Researcher: The target is the SseB protein N-terminal domain-containing protein from Rhodospirillales, possibly just one domain of it: MTRYRIPEGKDMDMVQQAYAELASVDQLVQGDGDGAEVPRRATAGDLYAFATGDQRHAGTVKQGLLRFPQMRTVLKAMLAEVSVAYLPEVAAAASDEFPERRVDQGVLRVQRSQAEPSQFYLIFEVAEGYEAPTVLIVCDREEQFEQIVLPAPRRGTIQLAVTQASGVPDMLRDPKSAIYLR

The starting design is a 74-residue minibinder: MKIEELKERIDRALKYLKFFESEKAKEYYKIIKKIKDEADSVELLASLLSIAEDAIYDLFPSEKLAKIFEEKEN

The two are predicted to dock like this:
């Protein structure tokens, strides 16, 4: 729950000035496009919600990042600040389809289903003494982002099925992808 | 608008973020300041200024600002 104070006196004057100043900036950034159905850029609120696991904003964020690529830098900074673990790019293991990624917080593996070739199991073994993450966000080498809500662990292991159609297995197969856990 | 002017405006927005005591506000402050200190392009800094505006609105929506201003006018 976000808590805030209502400004008083001189602080109120500063808030009123800030509001007027921000409205002026909004005009400058929007430029000459003023169509009623022009896609909006991703706002800070949209990016923060995405970075903390809110799937309702995923579509808005992806569209905003296509139109305003500078926002990818902002999103990466948000992910770095709010995530509890970061799994950077790894050196490719030529013998494995999916690279294994190890950090102090645990180990991430991906395995293809033997029974269903279009299905893969994402497996995160939570290290002793660490809380299990609830969100995984993957960023591929082209700076495309996918968000995955993680189930609760069973005996220290998070496991969920992901399909080829989601695009997530391709992103996890690429050793250049970076992964954020929250 | 020039890089130094944009950075000065971002610094003012960061000052306004200091009115908020939530963890979310502290995270916004750290994120915006880090990017500002490292940025060297007008395009990124202009986008960052918009992000600072959004952060203040996310924490302190314009409708609540209008209500606060209305109450002050009484």
């Amino acid at each position: 729950m976000t808590r805030y104070r209502i400004p008083e006196g001189k602080d109120m004057d500063m808030v009123q000035q800030a509001y007027a100043e921000l409205a002026s900036v909004d005009q400058l950034v929007q430029g000459d496009g003023d169509g009623a159905e022009v896609p909006r850029r991703a706002t800070a609120g949209d990016l923060y919600a995405f970075a903390t696991g809110d799937q309702r904003h995923a579509g808005t964020v992806k569209q905003g990042l296509l139109r305003f690529p500078q926002m990818r830098t902002v999103l990466k900074a948000m992910l770095a600040e709010v995530s509890v673990a970061y799994l950077p790019e790894v050196a490719a293991a030529a013998s494995d389809e999916f690279p294994e990624r190890r950090v102090d917080q645990g180990v991430l593996r991906v395995q293809r289903s033997q029974a269903e070739p279009s299905q893969f199991y994402l497996i995160f073994e939570v290290a002793e003494g660490y809380e299990a993450p609830t969100v995984l966000i993957v960023c591929d080498r082209e700076e495309q982002f996918e968000q995955i809500v993680l189930p609760a662990p069973r005996r220290g292991t998070i496991q969920l099925a992901v399909t080829q159609a989601s695009g997530v297995p391709d992103m996890l197969r690429d050793p250049k992808s970076a992964i954020y856990l929250r | 608008m020039k890089i130094e002017e944009l950075k000065e405006r971002i610094d003012r927005a960061l000052k306004y973020l200091k009115f908020f005591e939530s963890e979310k506000a502290k995270e916004y402050y750290k994120i915006i300041k880090k990017i500002k200190d490292e940025a060297d392009s007008v395009e990124l800094l202009a986008s960052l200024l918009s992000i600072a505006e959004d952060a203040i609105y996310d924490l302190f929506p314009s409708e609540k600002l209008a209500k606060i201003f209305e109450e002050k006018e009484n």

Where does it sit?

Modeller: On a mostly helical surface. Its second and third helices cover target A44, Y48, V74 and M78, with salt bridges to target R41 and E81, while its first and fourth reach the target's N-terminal region. Every structure and binding outcome here is computed, with no experiment behind it. Each variant is compared with the parent, the best design so far.

Researcher: Binder K24 rests against target Y48. What would you anticipate from K to L at position 24?

Modeller: A decline in predicted binding, with no reliable pose. Lysine's long, flexible chain may suit that ring better than branched leucine.

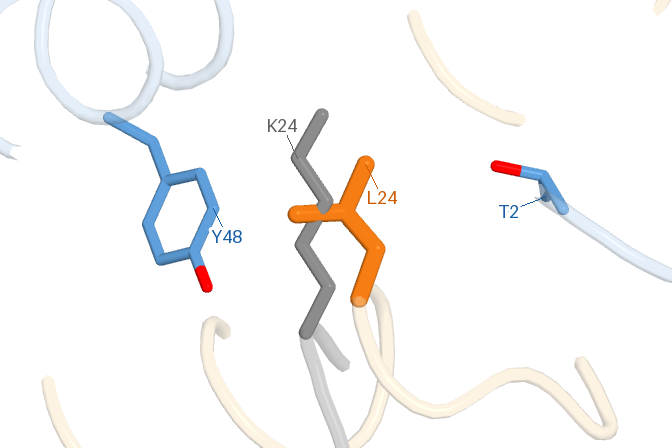
K to L at position 24 near target T2 and Y48, with old side chains gray, new ones orange and target residues blue. In every panel, a dashed line is a polar contact in that particular model; only those that persist from model to model count as bonds in the text.

Researcher: Is the binder improved by E to F at position 70? The glutamate makes no lasting contact.

Modeller: It appears not; predicted binding worsens and the pose becomes uncertain. The contacts don't explain why.

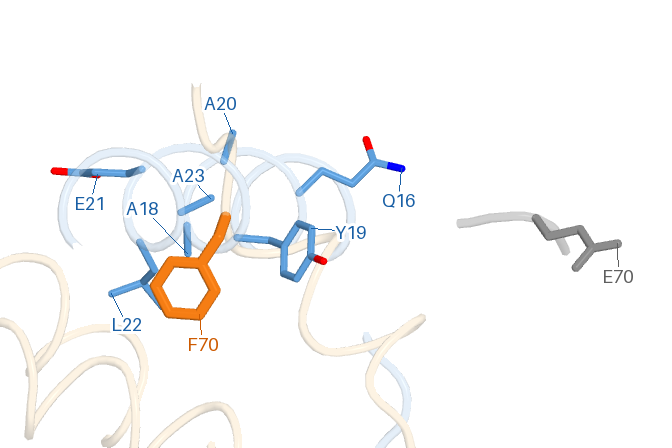
E to F at position 70, overlaid on the parent's pose near target Y19 and L22.

Researcher: Binder S22, in a loop, grazes target R3. Would S to A at position 22 outcompete the parent?

Modeller: No, it is predicted to lose, and has no dependable placement. Perhaps the hydroxyl helps shape the loop.

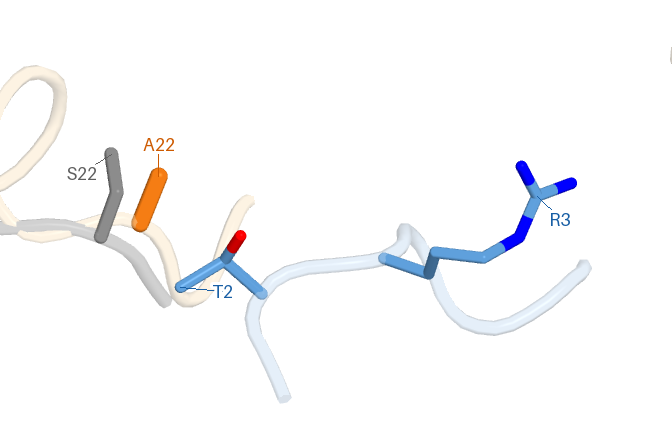
S to A at position 22, beside target T2 and R3.

Researcher: Take F to Y at position 20, K to R at 30 and L to F at 59. Only binder K30 has a steady contact, a salt bridge to target E81. Better or worse?

Modeller: Worse, as modelled, without a credible pose. Arginine keeps the charge, but these three mutations can't be separated.

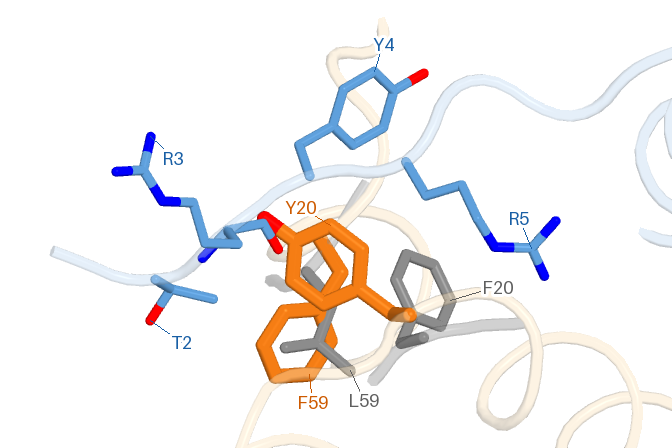
F to Y at position 20 and L to F at 59, with target T2 through R5.

Researcher: Next, R to Q at position 12, F to M at 20 and I to V at 51. The first two have no stable contacts; binder I51 packs against target A44, M71 and V74. Gain, loss or wash?

Modeller: A predicted loss, with the docking unresolved. Valine might underfill that hydrophobic patch, though the other mutations could contribute.

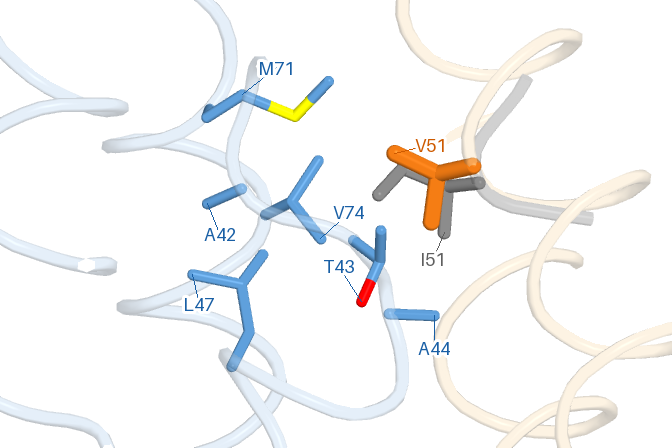
I to V at position 51, overlaid on the parent's pose by target A44, M71 and V74.

Researcher: How does K to E at position 15, D to N at 54 and S to A at 62 compare? Binder K15 and S62 brush target M14 and Y19, respectively. Binder D54 pairs with target R41, packs on T43 and A44, and hydrogen-bonds to A44's backbone.

Modeller: It is expected to bind worse, and no clear pose emerges. Losing the salt bridge is a plausible cause, not isolated here.

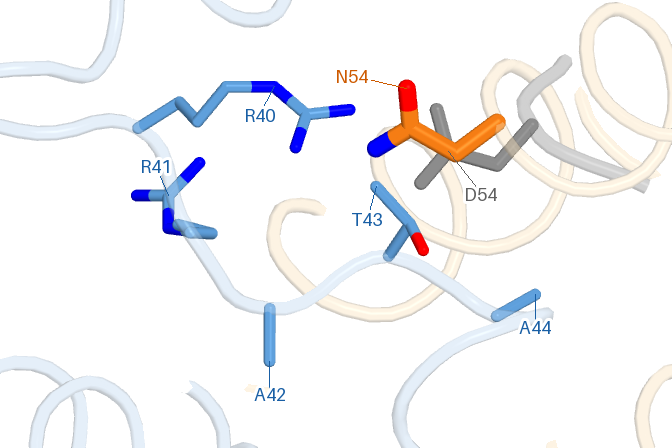
D to N at position 54, by target R41, T43 and A44.

Researcher: What about F to S at position 19 with E to D at 27? Binder F19 lies on target D11, M14 and V15; binder E27 touches target Y48 and E81, hydrogen-bonding to the tyrosine.

Modeller: A large predicted improvement, making this the parent. Binder S19 has no steady contact, while D27 keeps the glutamate's contacts, close to target E81's like charge. The pose shifts: binder R9 and R12 reach target L28, and binder Y16 moves from target A18 to V25. Shedding bulk may allow a better seating, but neither mutation alone can be credited.

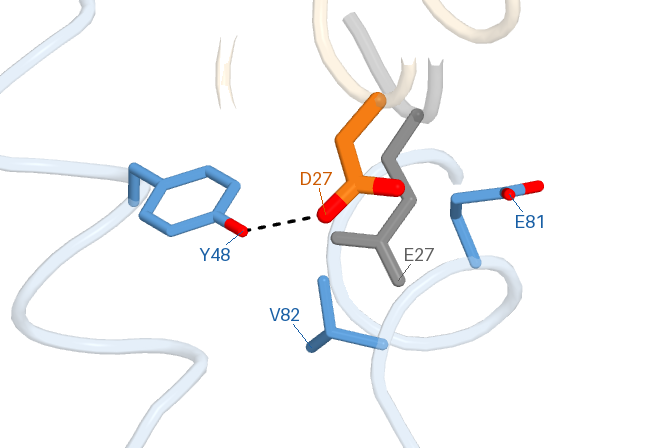
E to D at position 27 in the variant's pose, with target Y48, E81 and V82.

Researcher: Does R to N at position 9, D to E at 27 and D to G at 54 improve it? Binder R9 hydrogen-bonds to target L28's backbone, D27 to target Y48, and D54 bridges to target R41.

Modeller: It appears not; predicted binding is far worse, with no trustworthy pose. Two polar anchors change together, and glycine may also loosen the helix.

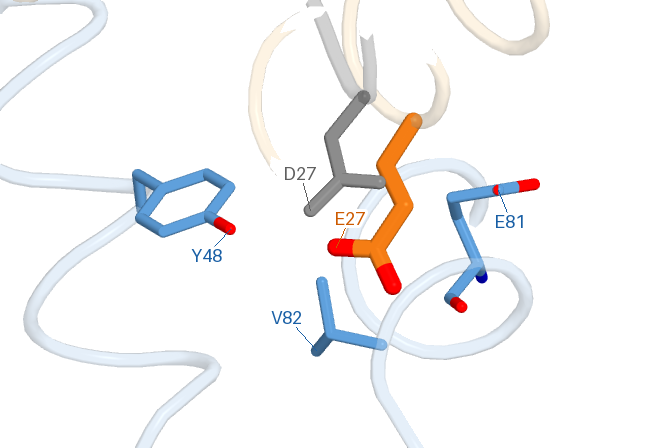
D to E at position 27, overlaid on the parent's pose near target Y48 and E81.

Researcher: Binder Y16 touches target E21 and V25, and binder K30 pairs with target E81. Would Y to F at position 16 plus K to E at 30 beat the parent?

Modeller: No, it is predicted to lose heavily and finds no settled pose. Replacing attraction to target E81 with repulsion could explain that, though the lost hydroxyl isn't excluded.

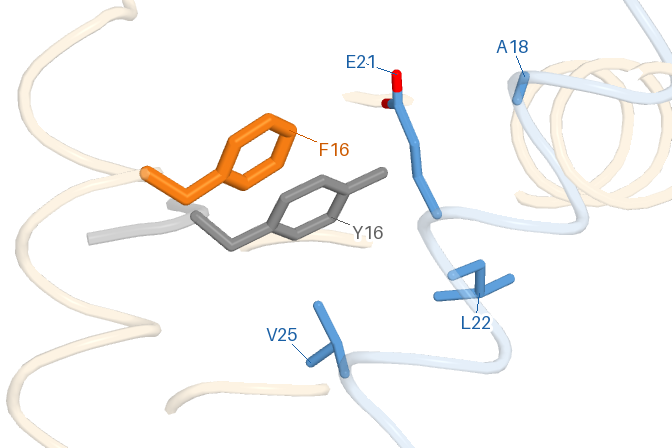
Y to F at position 16, overlaid on the parent's pose near target E21 and V25.

Researcher: Is Y to A at position 16 with F to E at 60 better or worse? Besides that tyrosine, it removes a ring lying on target A18, Y19 and L22.

Modeller: Neither; predicted binding stays comparable, so the parent stays. The pose shifts, binder A16 loses contact, and E60 keeps only target Y19. Both rings seem dispensable here, which casts more suspicion on the charge reversal at position 30.

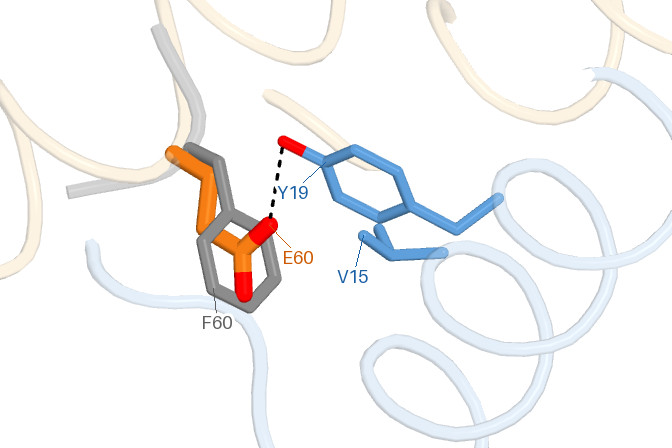
F to E at position 60 in the variant's pose, with target V15 and Y19.

Researcher: Now D to N at position 54 alone, where the aspartate holds target R41 and A44's backbone. Gain, loss or wash?

Modeller: A large predicted loss, leaving no convincing pose. Asparagine is similar in size and can hydrogen-bond, so the negative charge is probably what matters.

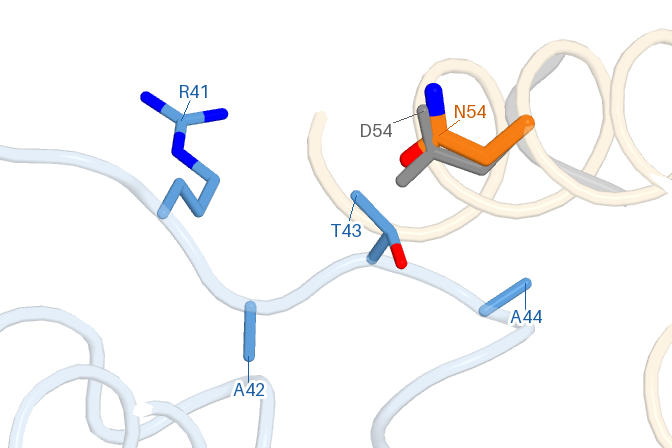
D to N at position 54, facing target R41, T43 and A44.

Researcher: How does E to H at position 43, A to W at 55 and K to N at 64 compare? Binder E43 packs on target Q70, A55 skims target A44, and K64 skims target A18 and E21.

Modeller: It is expected to bind far worse, its placement uncertain. Tryptophan may crowd the neighbouring aspartate's site, although any of the three could be responsible.

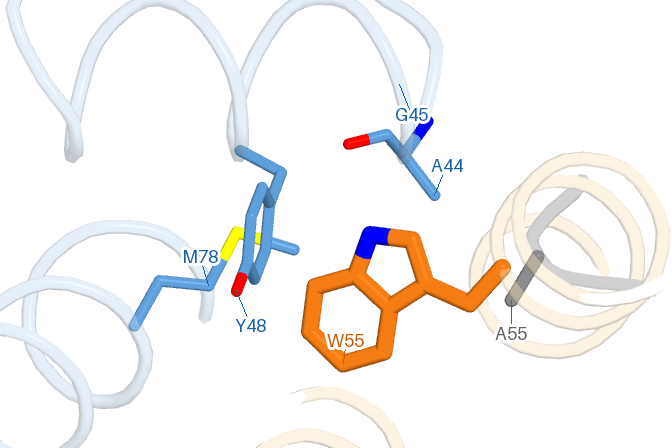
A to W at position 55, overlaid on the parent's pose by target A44, G45 and Y48.

Researcher: What do you expect from F to Y at position 69 and E to A at 70? Binder F69 contacts target P7 and V15; E70 just reaches target Y4.

Modeller: Essentially no predicted change. The pose moves and neither new residue holds a contact, suggesting this end contributes little.

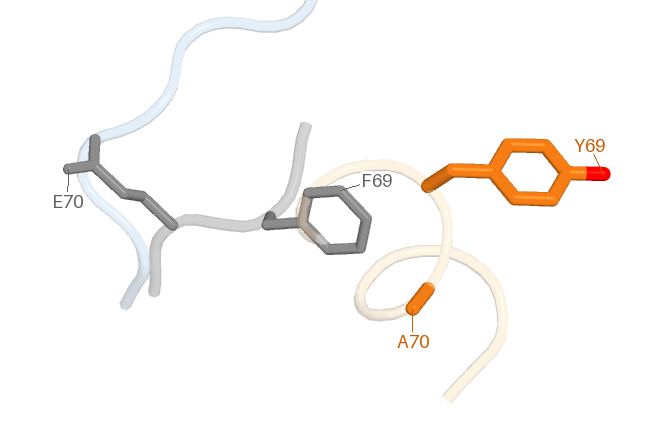
F to Y at position 69 and E to A at 70, with no target residue close enough to draw.

Researcher: Binder S50 only grazes target R41. Does S to L at position 50 help?

Modeller: It appears so; predicted binding improves, and this becomes the parent. Leucine packs against target V29 and R41, probably filling space that serine leaves open beside the salt bridge. Binder F69 lets go of target V15.

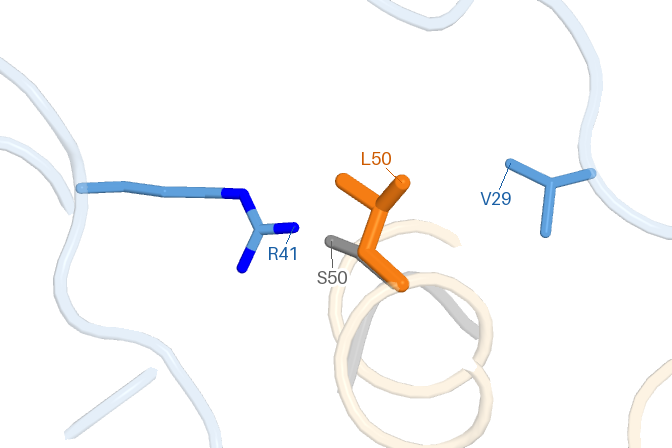
S to L at position 50, with target V29 and R41.

Researcher: Would E to Q at position 43, D to L at 54 and E to D at 71 outcompete it? Binder E43 now brushes target Q70, D54 still pairs with target R41, and E71 has no steady partner.

Modeller: No, it is predicted to fall far behind, with no reliable docking. Leucine offers neither charge nor a side-chain hydrogen bond, consistent with the other losses at position 54.

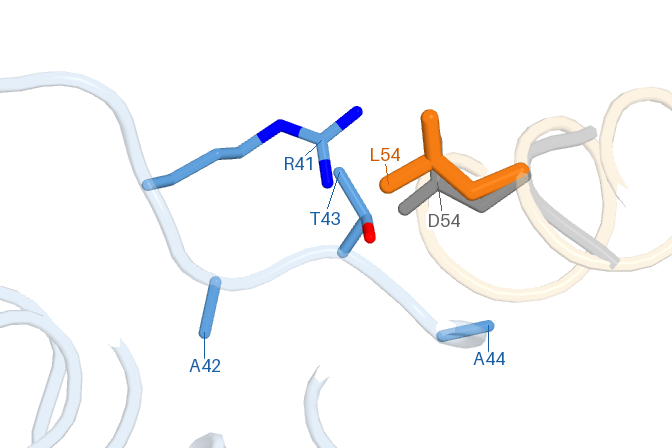
D to L at position 54, overlaid on the parent's pose by target R41 and A44.

Researcher: Consider D to L at position 27, L to K at 44 and Y to F at 57. Binder D27 sits by target Y48 and E81, L44 on target Q70 and T73, and Y57 on target L22, hydrogen-bonding to D26. Better or worse?

Modeller: Neither, by prediction, and it isn't kept. In a shifted pose, binder L27 adds target V82, K44 makes a backbone hydrogen bond with target Q70, and F57 covers target A18, Y19 and L22. New packing may offset the lost hydrogen bonds.

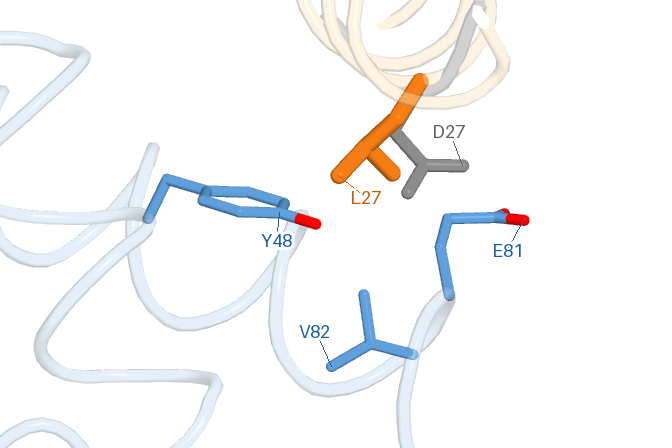
D to L at position 27 in the variant's pose, with target Y48, E81 and V82.

Researcher: And D to V at position 27, S to P at 62 and E to F at 70? Only the aspartate has firm contacts, with target Y48 and E81. Gain, loss or wash?

Modeller: A predicted gain, and the new parent. Binder V27 packs on target Y48, E81 and V82, P62 meets target Y19, and F70 has no steady contact. The pose shifts, giving binder F60 a backbone hydrogen bond with target Y19. Removing an acid beside target E81 may help, but the leucine variant does that without a net gain, so the credit stays with the group.

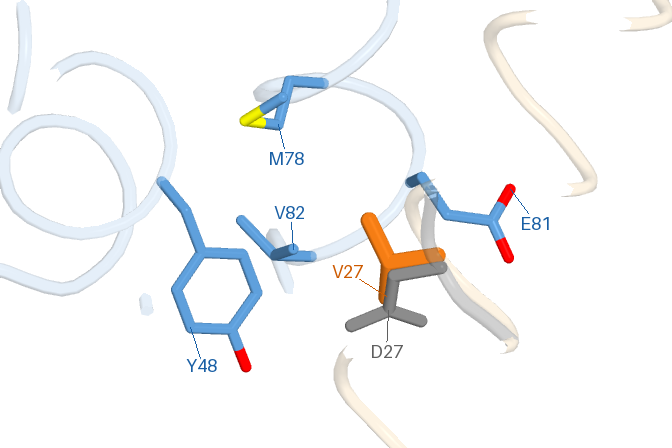
D to V at position 27 in the variant's pose, with target Y48, M78, E81 and V82.

Researcher: How does K to E at position 26 with A to S at 39 compare? Neither old residue engages the target.

Modeller: Predicted binding is comparable, so the parent stands. Both positions remain off the interface, and added contacts with target Q70 and T73 elsewhere bring no clear benefit.

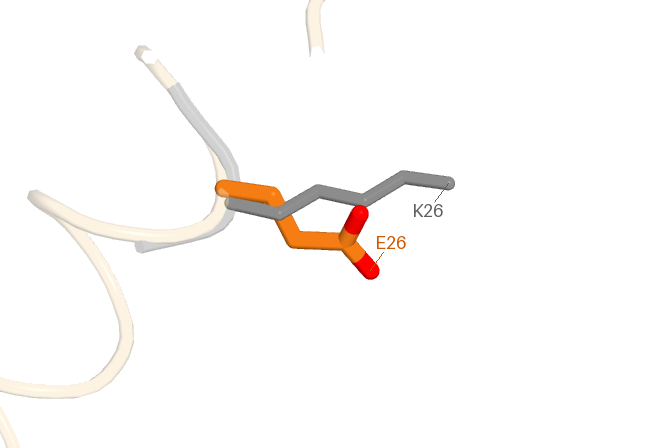
K to E at position 26, with no target residue close enough to draw.

Researcher: Which design is best overall?

Modeller: The one carrying S19, V27, L50, P62 and F70, with a confidently modelled interface and predicted binding far above the start: MKIEELKERIDRALKYLKSFESEKAKVYYKIIKKIKDEADSVELLASLLLIAEDAIYDLFPPEKLAKIFFEKEN

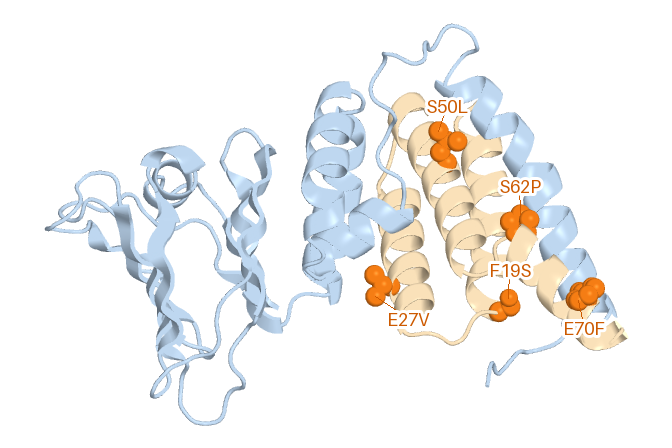
The final complex, target pale blue and binder pale orange, with side chains that differ from the start as orange spheres.

Researcher: So what does this target want?

Modeller: The predictions most clearly favor aspartate at binder position 54, facing target R41 and A44's backbone, and leucine at 50, against target V29 and R41. Binder Y28, I31, I35 and I51 supply hydrophobic cover for the patch around target A44, V74 and M78, though none is varied alone. Lysines at 24 and 30 appear to suit target Y48 and E81. Aspartate or valine at 27, with serine at 19, features in the favored combinations. Avoid neutralizing position 54 or putting leucine at 24 and, more tentatively, avoid an acid at 30 or bulk at 55.